# Reading a minibinder interface on a nucleotidyl transferase domain

The surface the binder covers is a greasy stretch of helix, bordered by charged side chains and lying beside a region of strands and loops. It belongs to a polymerase nucleotidyl transferase domain-containing protein from the Bacteroidota/Chlorobiota group. The binder is a helical miniprotein of 82 residues.

Target sequence: MPEAHPSSEDSPASSDREIQSIRSQLREALPRLREKYAIDRLYLHGSRVREEASPESDLDVLVDFQDTMAGREVSLLDFIALKQELEELLSMEVDLGERKALRGPAGEKIQEEAESI

Starting binder: SERLARLARDVIDILVKRFLYVNGDNGKVVKARIERIIRAVLNGDDDVEELLEELKEVIDDDEFFEEIRKAVEEFKEEVRRQ

Modelled complex:
Amino acid sequence: MPEAHPSSEDSPASSDREIQSIRSQLREALPRLREKYAIDRLYLHGSRVREEASPESDLDVLVDFQDTMAGREVSLLDFIALKQELEELLSMEVDLGERKALRGPAGEKIQEEAESI
Amino acid sequence: SERLARLARDVIDILVKRFLYVNGDNGKVVKARIERIIRAVLNGDDDVEELLEELKEVIDDDEFFEEIRKAVEEFKEEVRRQ
């Protein structure tokens, strides 16, 4: 009788709980961040989404901004302000990228794995 | 102030990262120039425009240079506000 049932109820779920806590914090902040930074959507990607992260890994975040018809171009300082606000919110280092700036096969891979908040 | 120093580091890091395509010695020169410009702004030095003109001579990408110039002006305004 092959007991191939997953018996690891105490599997390494700390990574899953961390990412779900991160998603919850981002979800709670998103209405304010949308208004403040003209965000359309945030995404997570990278090692934490692939469950390969160490505790010291940066959080890989992608952003879509509202188009220019929303009345504002996003400056470099506004981009940095968003990055820093995410770092303060989450108490971790954030690697912020713009989703629409991704290029090439690596960029396509990142977009395929990206998970919307 | 610690906030301005952190902002300066982030400005430098993101501008340099966006210039990533320039490998080799030209990339090192551009990085050093960006660092010098941002620190000059942070310190309130009065040679920032001269440093920008020198950077323009090194960068072949007018569109990216304009991105740098805009970022420098915004950071300069932020420093002025304290």

All structures and binding outcomes here are computed predictions, and none comes from an assay. Each variant is compared with the parent sequence, meaning the best design up to that point. Mutations are always in the binder, which initially meets the target through its helices 1 and 4.

## Polar contacts and helix 4

Problem: After D10L and K17R, is the binder predicted to bind more or less avidly?

Solution: Far less avidly, it seems, and no reliable docking emerges. In the parent, D10 forms a salt bridge with target K83 and a hydrogen bond with target Q84, while K17 pairs with target D95. Arginine keeps its charge but leucine can make neither of D10's bonds, so D10L is the likelier culprit.

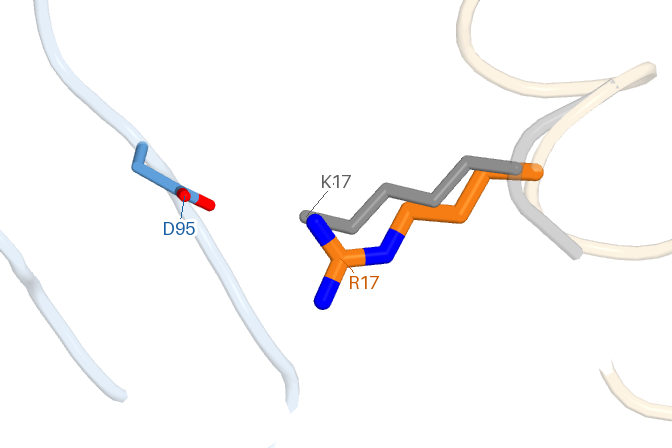
K17R laid onto the parent's pose near target D95, with the old side chain gray, the new one orange and target residues blue. Each close-up shows one of several predicted models, with close polar atoms joined by dashes; the text follows the consensus of the predictions, so the two can differ.

Problem: Sort E74K into one of three predicted bins: stronger binder, weaker binder, or no change.

Solution: Much weaker binder, with no dependable placement. E74 hydrogen-bonds to target S75 and rests against target L77. Lysine reverses the charge and cannot accept a hydrogen bond, which probably removes an anchor for helix 4.

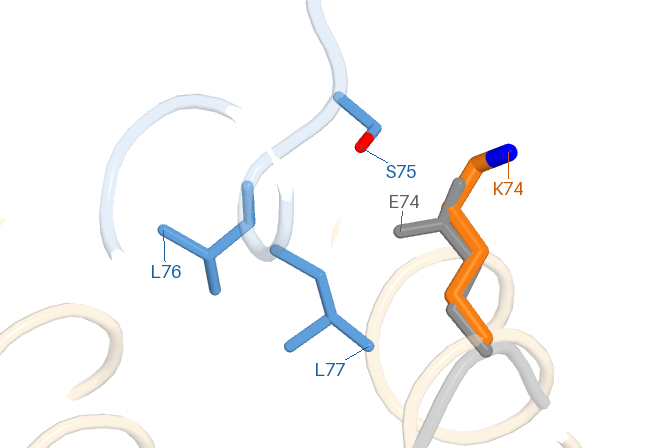
E74K laid onto the parent's pose beside target S75, L76 and L77.

Problem: If the binder carried A71G, would its predicted binding get stronger?

Solution: Yes, it is expected to get stronger. A71 sits against target L76, which glycine only grazes, but binder V22 now reaches target R103 and E74 nestles against target S75. Removing a methyl group may let the binder settle more comfortably. A71G joins the parent sequence.

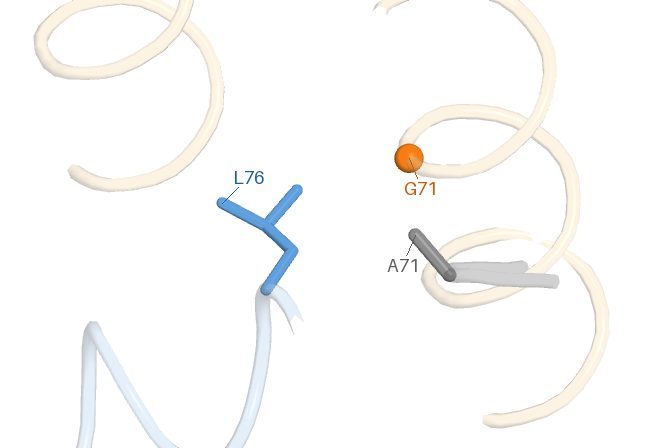
A71G beside target L76.

Problem: Is there any predicted binding benefit from R6T, L7V and E74I together?

Solution: None. The set is a large predicted liability and yields no trustworthy complex. In the parent, R6 forms a salt bridge with target E87, L7 covers target L77 and I80, and E74 hydrogen-bonds to the backbone of target L76 and L77. Threonine lacks the charge, valine is shorter and isoleucine's side chain cannot hydrogen-bond, so any of them could contribute.

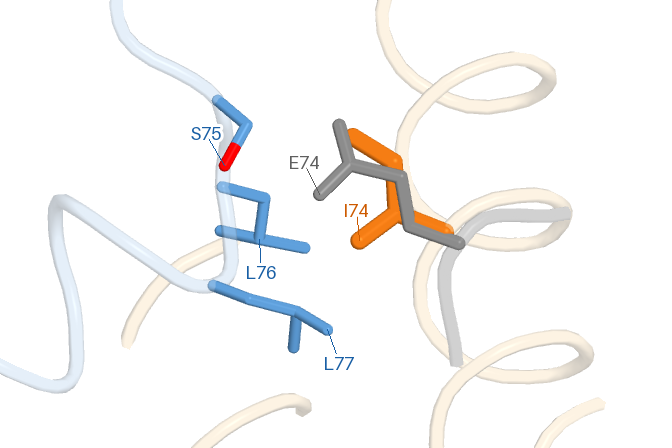
E74I laid onto the parent's pose near target S75, L76 and L77.

## The face of helix 1

Problem: Explain what R6N and D10I do to modelled binding.

Solution: They impair it severely in the model. R6 lies along target Q84 and pairs with target E87, whereas N6 has no lasting partner. I10 still touches target I80 but gives up the bonds to target K83 and Q84, and binder V11 loses target I80. Greasy contact apparently cannot replace this polar network.

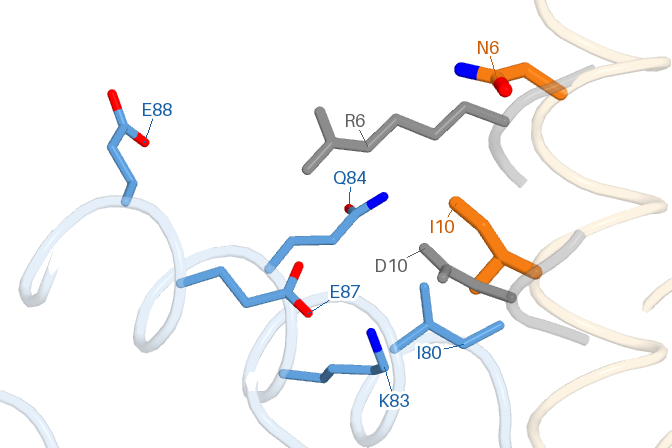
D10I and R6N with target I80, K83, Q84, E87 and E88.

Problem: Would the R6L, R18K and E78M variant hurt the binder's predicted grip?

Solution: Yes, it is expected to weaken it greatly. L6 loses arginine's contacts with target Q84 and E87. K18 leans on target F79, which R18 only brushed, and M78 touches target L77 as E78 did. The binder shifts, with L20 finding target L102, while L7 leaves target L77 and Y21 leaves target L102 and I110. The lost salt bridge is one plausible cause.

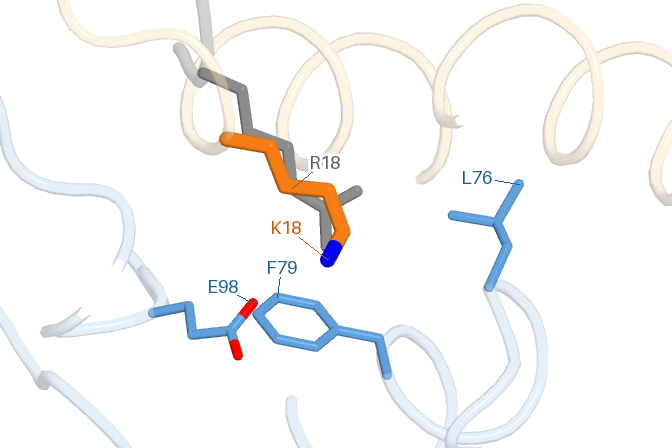
R18K near target L76, F79 and E98.

Problem: After D10Q and E74K, does the modelled binder bind more or less avidly?

Solution: Much less avidly, it seems, with no convincing docking. Glutamine lacks the charge that pairs D10 with target K83, and lysine cannot accept E74's hydrogen bonds from the backbone of target L76 and L77. E74K alone already fared badly, so this says little about glutamine.

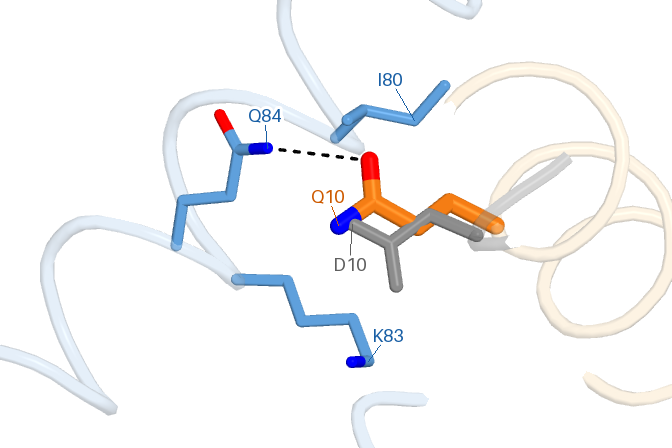
D10Q near target I80, K83 and Q84.

Problem: Which predicted bin fits R6S with I14L: stronger, weaker, or no change?

Solution: Much weaker. L14 keeps isoleucine's contacts with target L76 and F79 and adds target I80. Serine, however, holds neither target Q84 nor E87, and binder E74 loses its hydrogen bond to the backbone of target L77. R6S looks the more suspect, though neither mutation is tested alone.

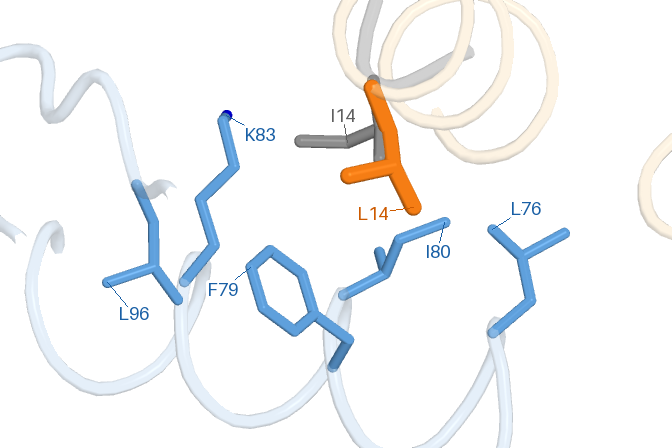
I14L among target L76, F79, I80, K83 and L96.

Problem: If the binder carried V11I and Y21R, would modelled binding get stronger?

Solution: Yes, the prediction is stronger binding. V11 touches target L76 and I80, and the larger isoleucine adds target L77, while binder L15 gains target L76. Position 21 trades tyrosine's contacts with target L102 and I110 for arginine's with target A101. Binder K17, V22 and E74 each shed a packing contact. Fuller coverage of the greasy patch may explain the gain, but the credit is shared. Both mutations enter the parent sequence.

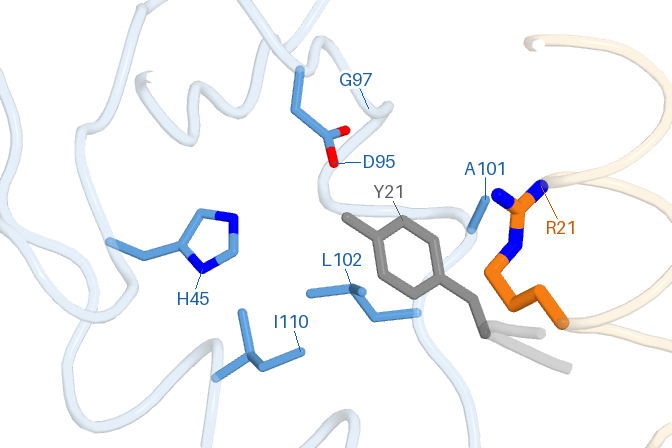
Y21R near target D95, A101, L102 and I110.

## The rim of the interface

Problem: Is any binding benefit expected from N23E, E54D and E67Y?

Solution: None. Together they are a predicted liability. Positions 23 and 54, in helices 1 and 3, make no persistent target contact before or after. Y67, in helix 4, reaches target L76, which E67 did not. These contacts do not explain the decline.

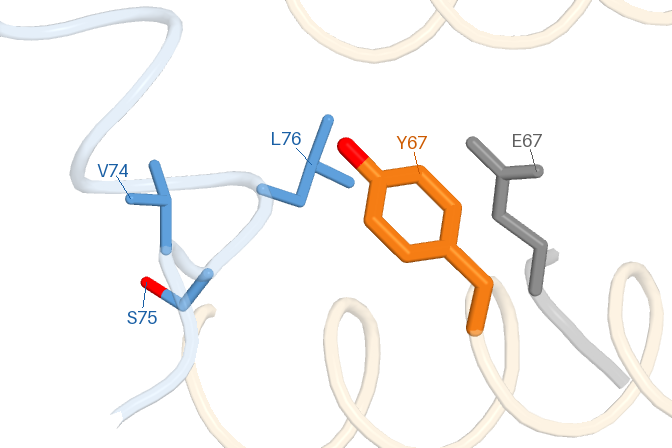
E67Y beside target V74, S75 and L76.

Problem: Explain what R6Y and R18Y do to predicted binding.

Solution: They are predicted to impair it greatly, leaving the placement uncertain. Tyrosine cannot reproduce R6's salt bridge with target E87. R18 only skims target L76, F79 and E98, but its replacement removes another positive charge near an acidic side chain. Both losses may matter.

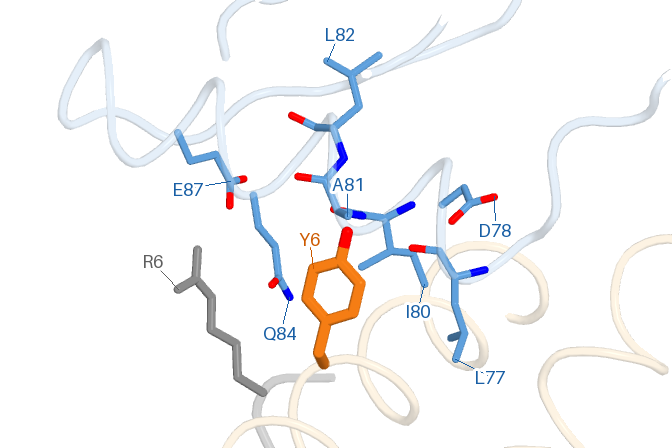
R6Y laid onto the parent's pose near target I80, Q84 and E87.

Problem: Would the D10E variant hurt the binder's modelled grip?

Solution: Yes, it is predicted to weaken it sharply. E10 keeps the contact with target I80 and the salt bridge with target K83, and still lies near the like charge of target E87. It loses the hydrogen bond to target Q84, however, and binder R6 lets go of both target Q84 and E87. One extra methylene seems enough to upset the network, so length matters as well as charge.

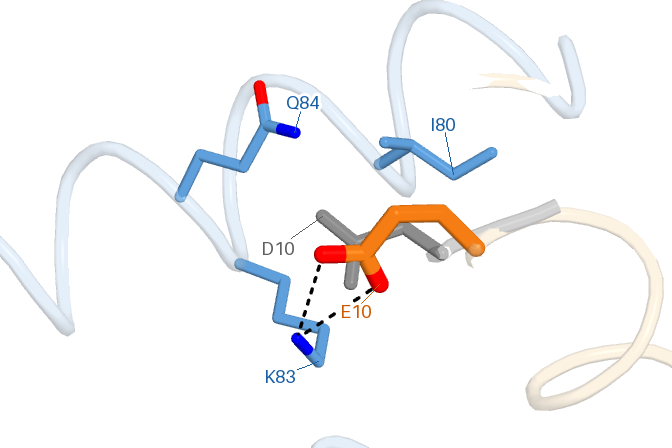
D10E with target I80, K83 and Q84.

Problem: After D10Y and E78Y, is binding computed to be more or less avid?

Solution: Less avid, it seems. Y10 spreads over target I80, K83 and Q84 and hydrogen-bonds to target E87, but aspartate's salt bridge is gone. Y78 keeps the contact with target L77. The binder shifts, bringing I14 to target K83 and K17 to target D58 and D95, while R6 loses its partners and I11 leaves target L77. The new contacts apparently do not repay the old.

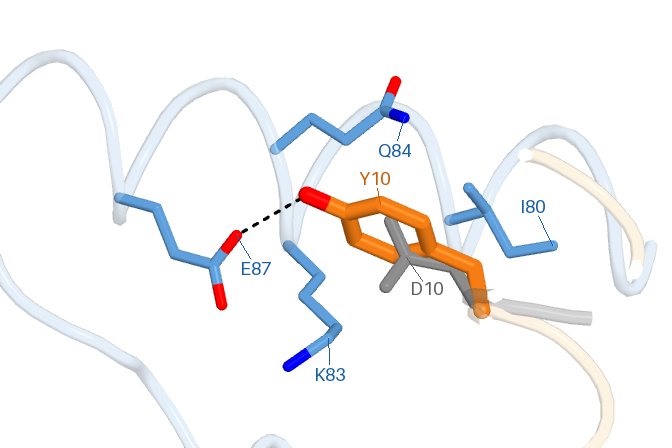
D10Y against target I80, K83, Q84 and E87.

Problem: Sort R6Y with R18A by predicted binding: stronger, weaker, or no change.

Solution: Much weaker. Neither new side chain keeps hold of the target, so R6's link to target Q84 and E87 disappears. The binder moves, and I14 and K17 gain the same contacts as in the previous variant, while D10 loses packing against target K83 and I11 against target L77. Losing R6 may again contribute.

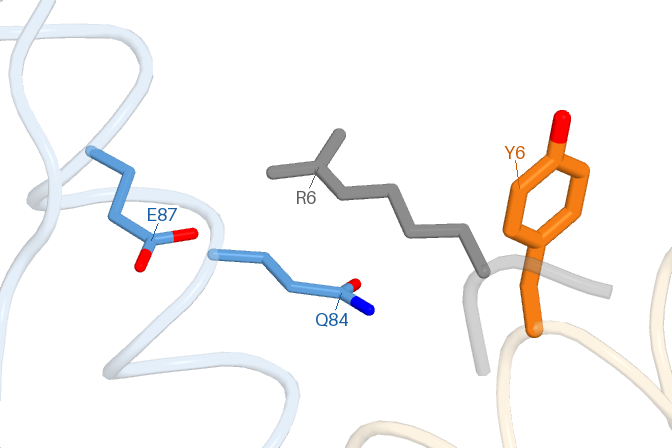
R6Y near target Q84 and E87.

## Around target L76 and the loops

Problem: If the binder carried E74G, would its computed binding get stronger?

Solution: No, it is expected to weaken instead. E74 hydrogen-bonds to target S75 and to the backbone of target L76 and L77, whereas glycine merely brushes target L77. The penalty is milder than for E74K on an earlier parent, suggesting that this site tolerates a gap better than a positive charge.

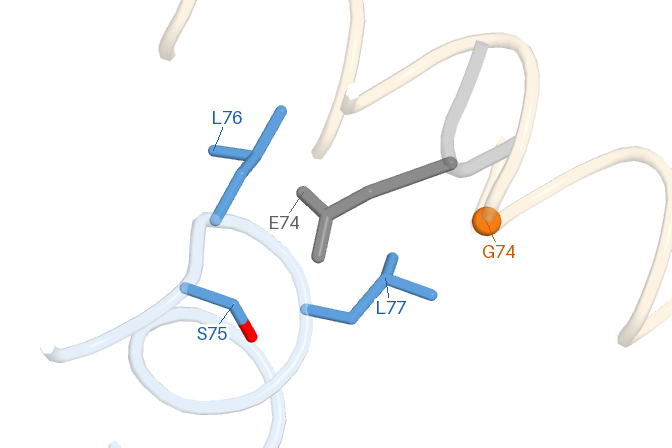
E74G beside target S75, L76 and L77.

Problem: Do L15V and R18Y bring any predicted binding benefit?

Solution: None. They are a large predicted liability, and no credible docking results. L15 rests on target L76, which the shorter valine may not reach. Tyrosine puts a rigid ring where flexible R18 skirts target L76, F79 and E98. Either could be responsible.

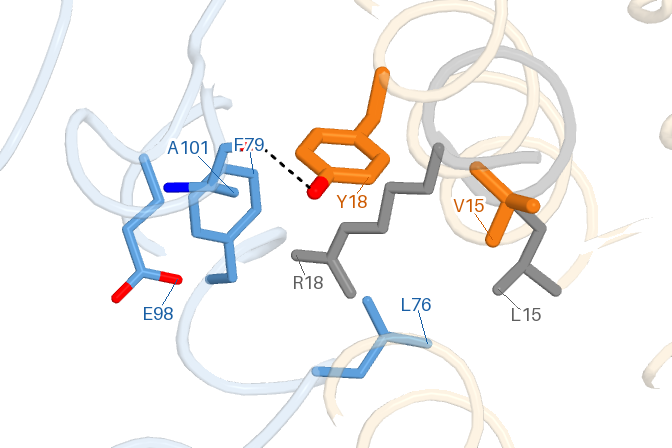
R18Y and L15V near target L76, F79, E98 and A101.

Problem: Explain what I14T, V22M and E67W do to computed binding.

Solution: They are predicted to enhance it. T14 keeps target F79 but gives up target I80. Positions 22 and 67 had no lasting contacts, but M22 now reaches target A101, while W67 lies across target S75, L76 and F79 and hydrogen-bonds to the backbone of target V74. Binder R18 gains a salt bridge with target E98 and touches target A101, and K17 settles against target D95, although E74 loses its backbone hydrogen bonds.

Tryptophan's broad ring and NH group suit this greasy site with its exposed backbone, but its share of the gain is not isolated. All three mutations enter the parent sequence.

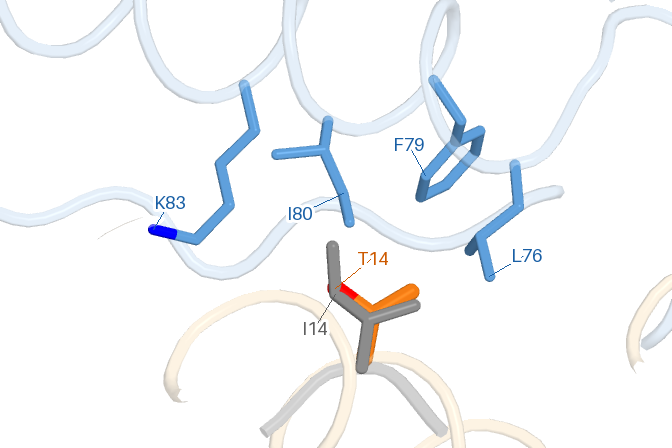
I14T beside target L76, F79, I80 and K83.

Problem: Would the R21Q variant hurt the binder's predicted grip?

Solution: No, binding is expected to hold about steady. Q21 loses the salt bridge that R21 now makes with target D95, but keeps the contact with target L102 and the backbone-to-backbone hydrogen bond with target R103. Binder N23 also reaches target R103. The charge here seems dispensable, and the parent sequence keeps R21.

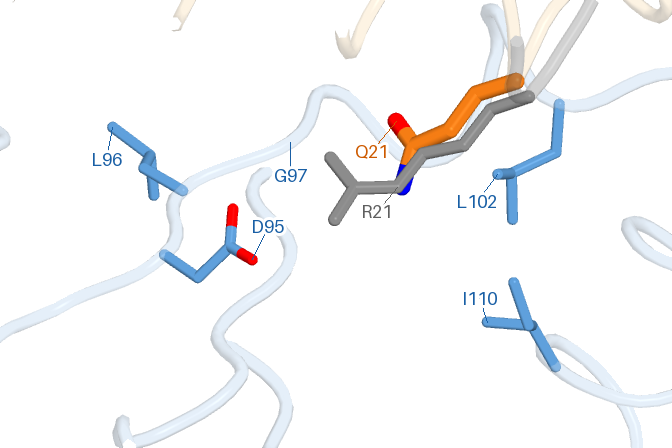
R21Q near target D95, L102 and I110.

## The whole interface

The best design carries V11I, I14T, Y21R, V22M, E67W and A71G. It is predicted to bind far better than the starting binder, and its interface is modelled with confidence.

Final binder: SERLARLARDIIDTLVKRFLRMNGDNGKVVKARIERIIRAVLNGDDDVEELLEELKEVIDDDEFFEWIRKGVEEFKEEVRRQ

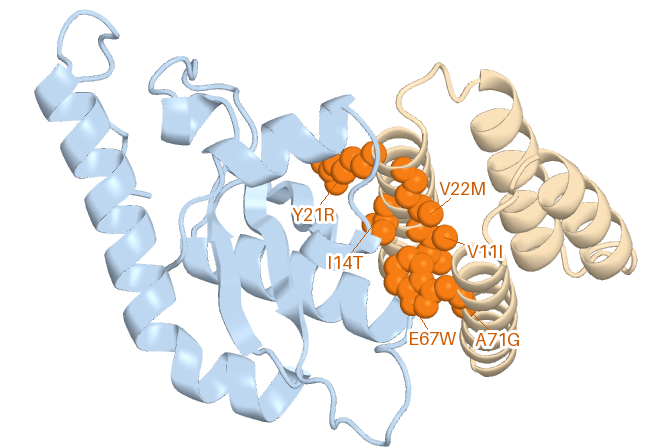
The final complex, with the target pale blue, the binder pale orange and the side chains that differ from the start as orange spheres.

The predictions favor hydrophobic coverage of target L76, L77, F79 and I80, supplied by binder L7, I11, L15 and W67. Smaller residues fit alongside: threonine is accommodated at binder position 14, and glycine is preferred to alanine at 71.

Around that patch, they favor well-matched polar side chains. Binder position 10 wants a short acid for target K83 and Q84, and position 74 suits glutamate, next to target S75. Arginine appears preferred at 6, facing target E87, and at 18, facing target E98, though neither is ever mutated alone. Binder K17 pairs with target D95, M22 covers target A101, and position 21 accepts arginine or glutamine.

The predictions argue against lengthening or neutralizing binder D10, stripping or reversing the charge of E74, and giving up R6's salt bridge, even in exchange for more hydrophobic contact.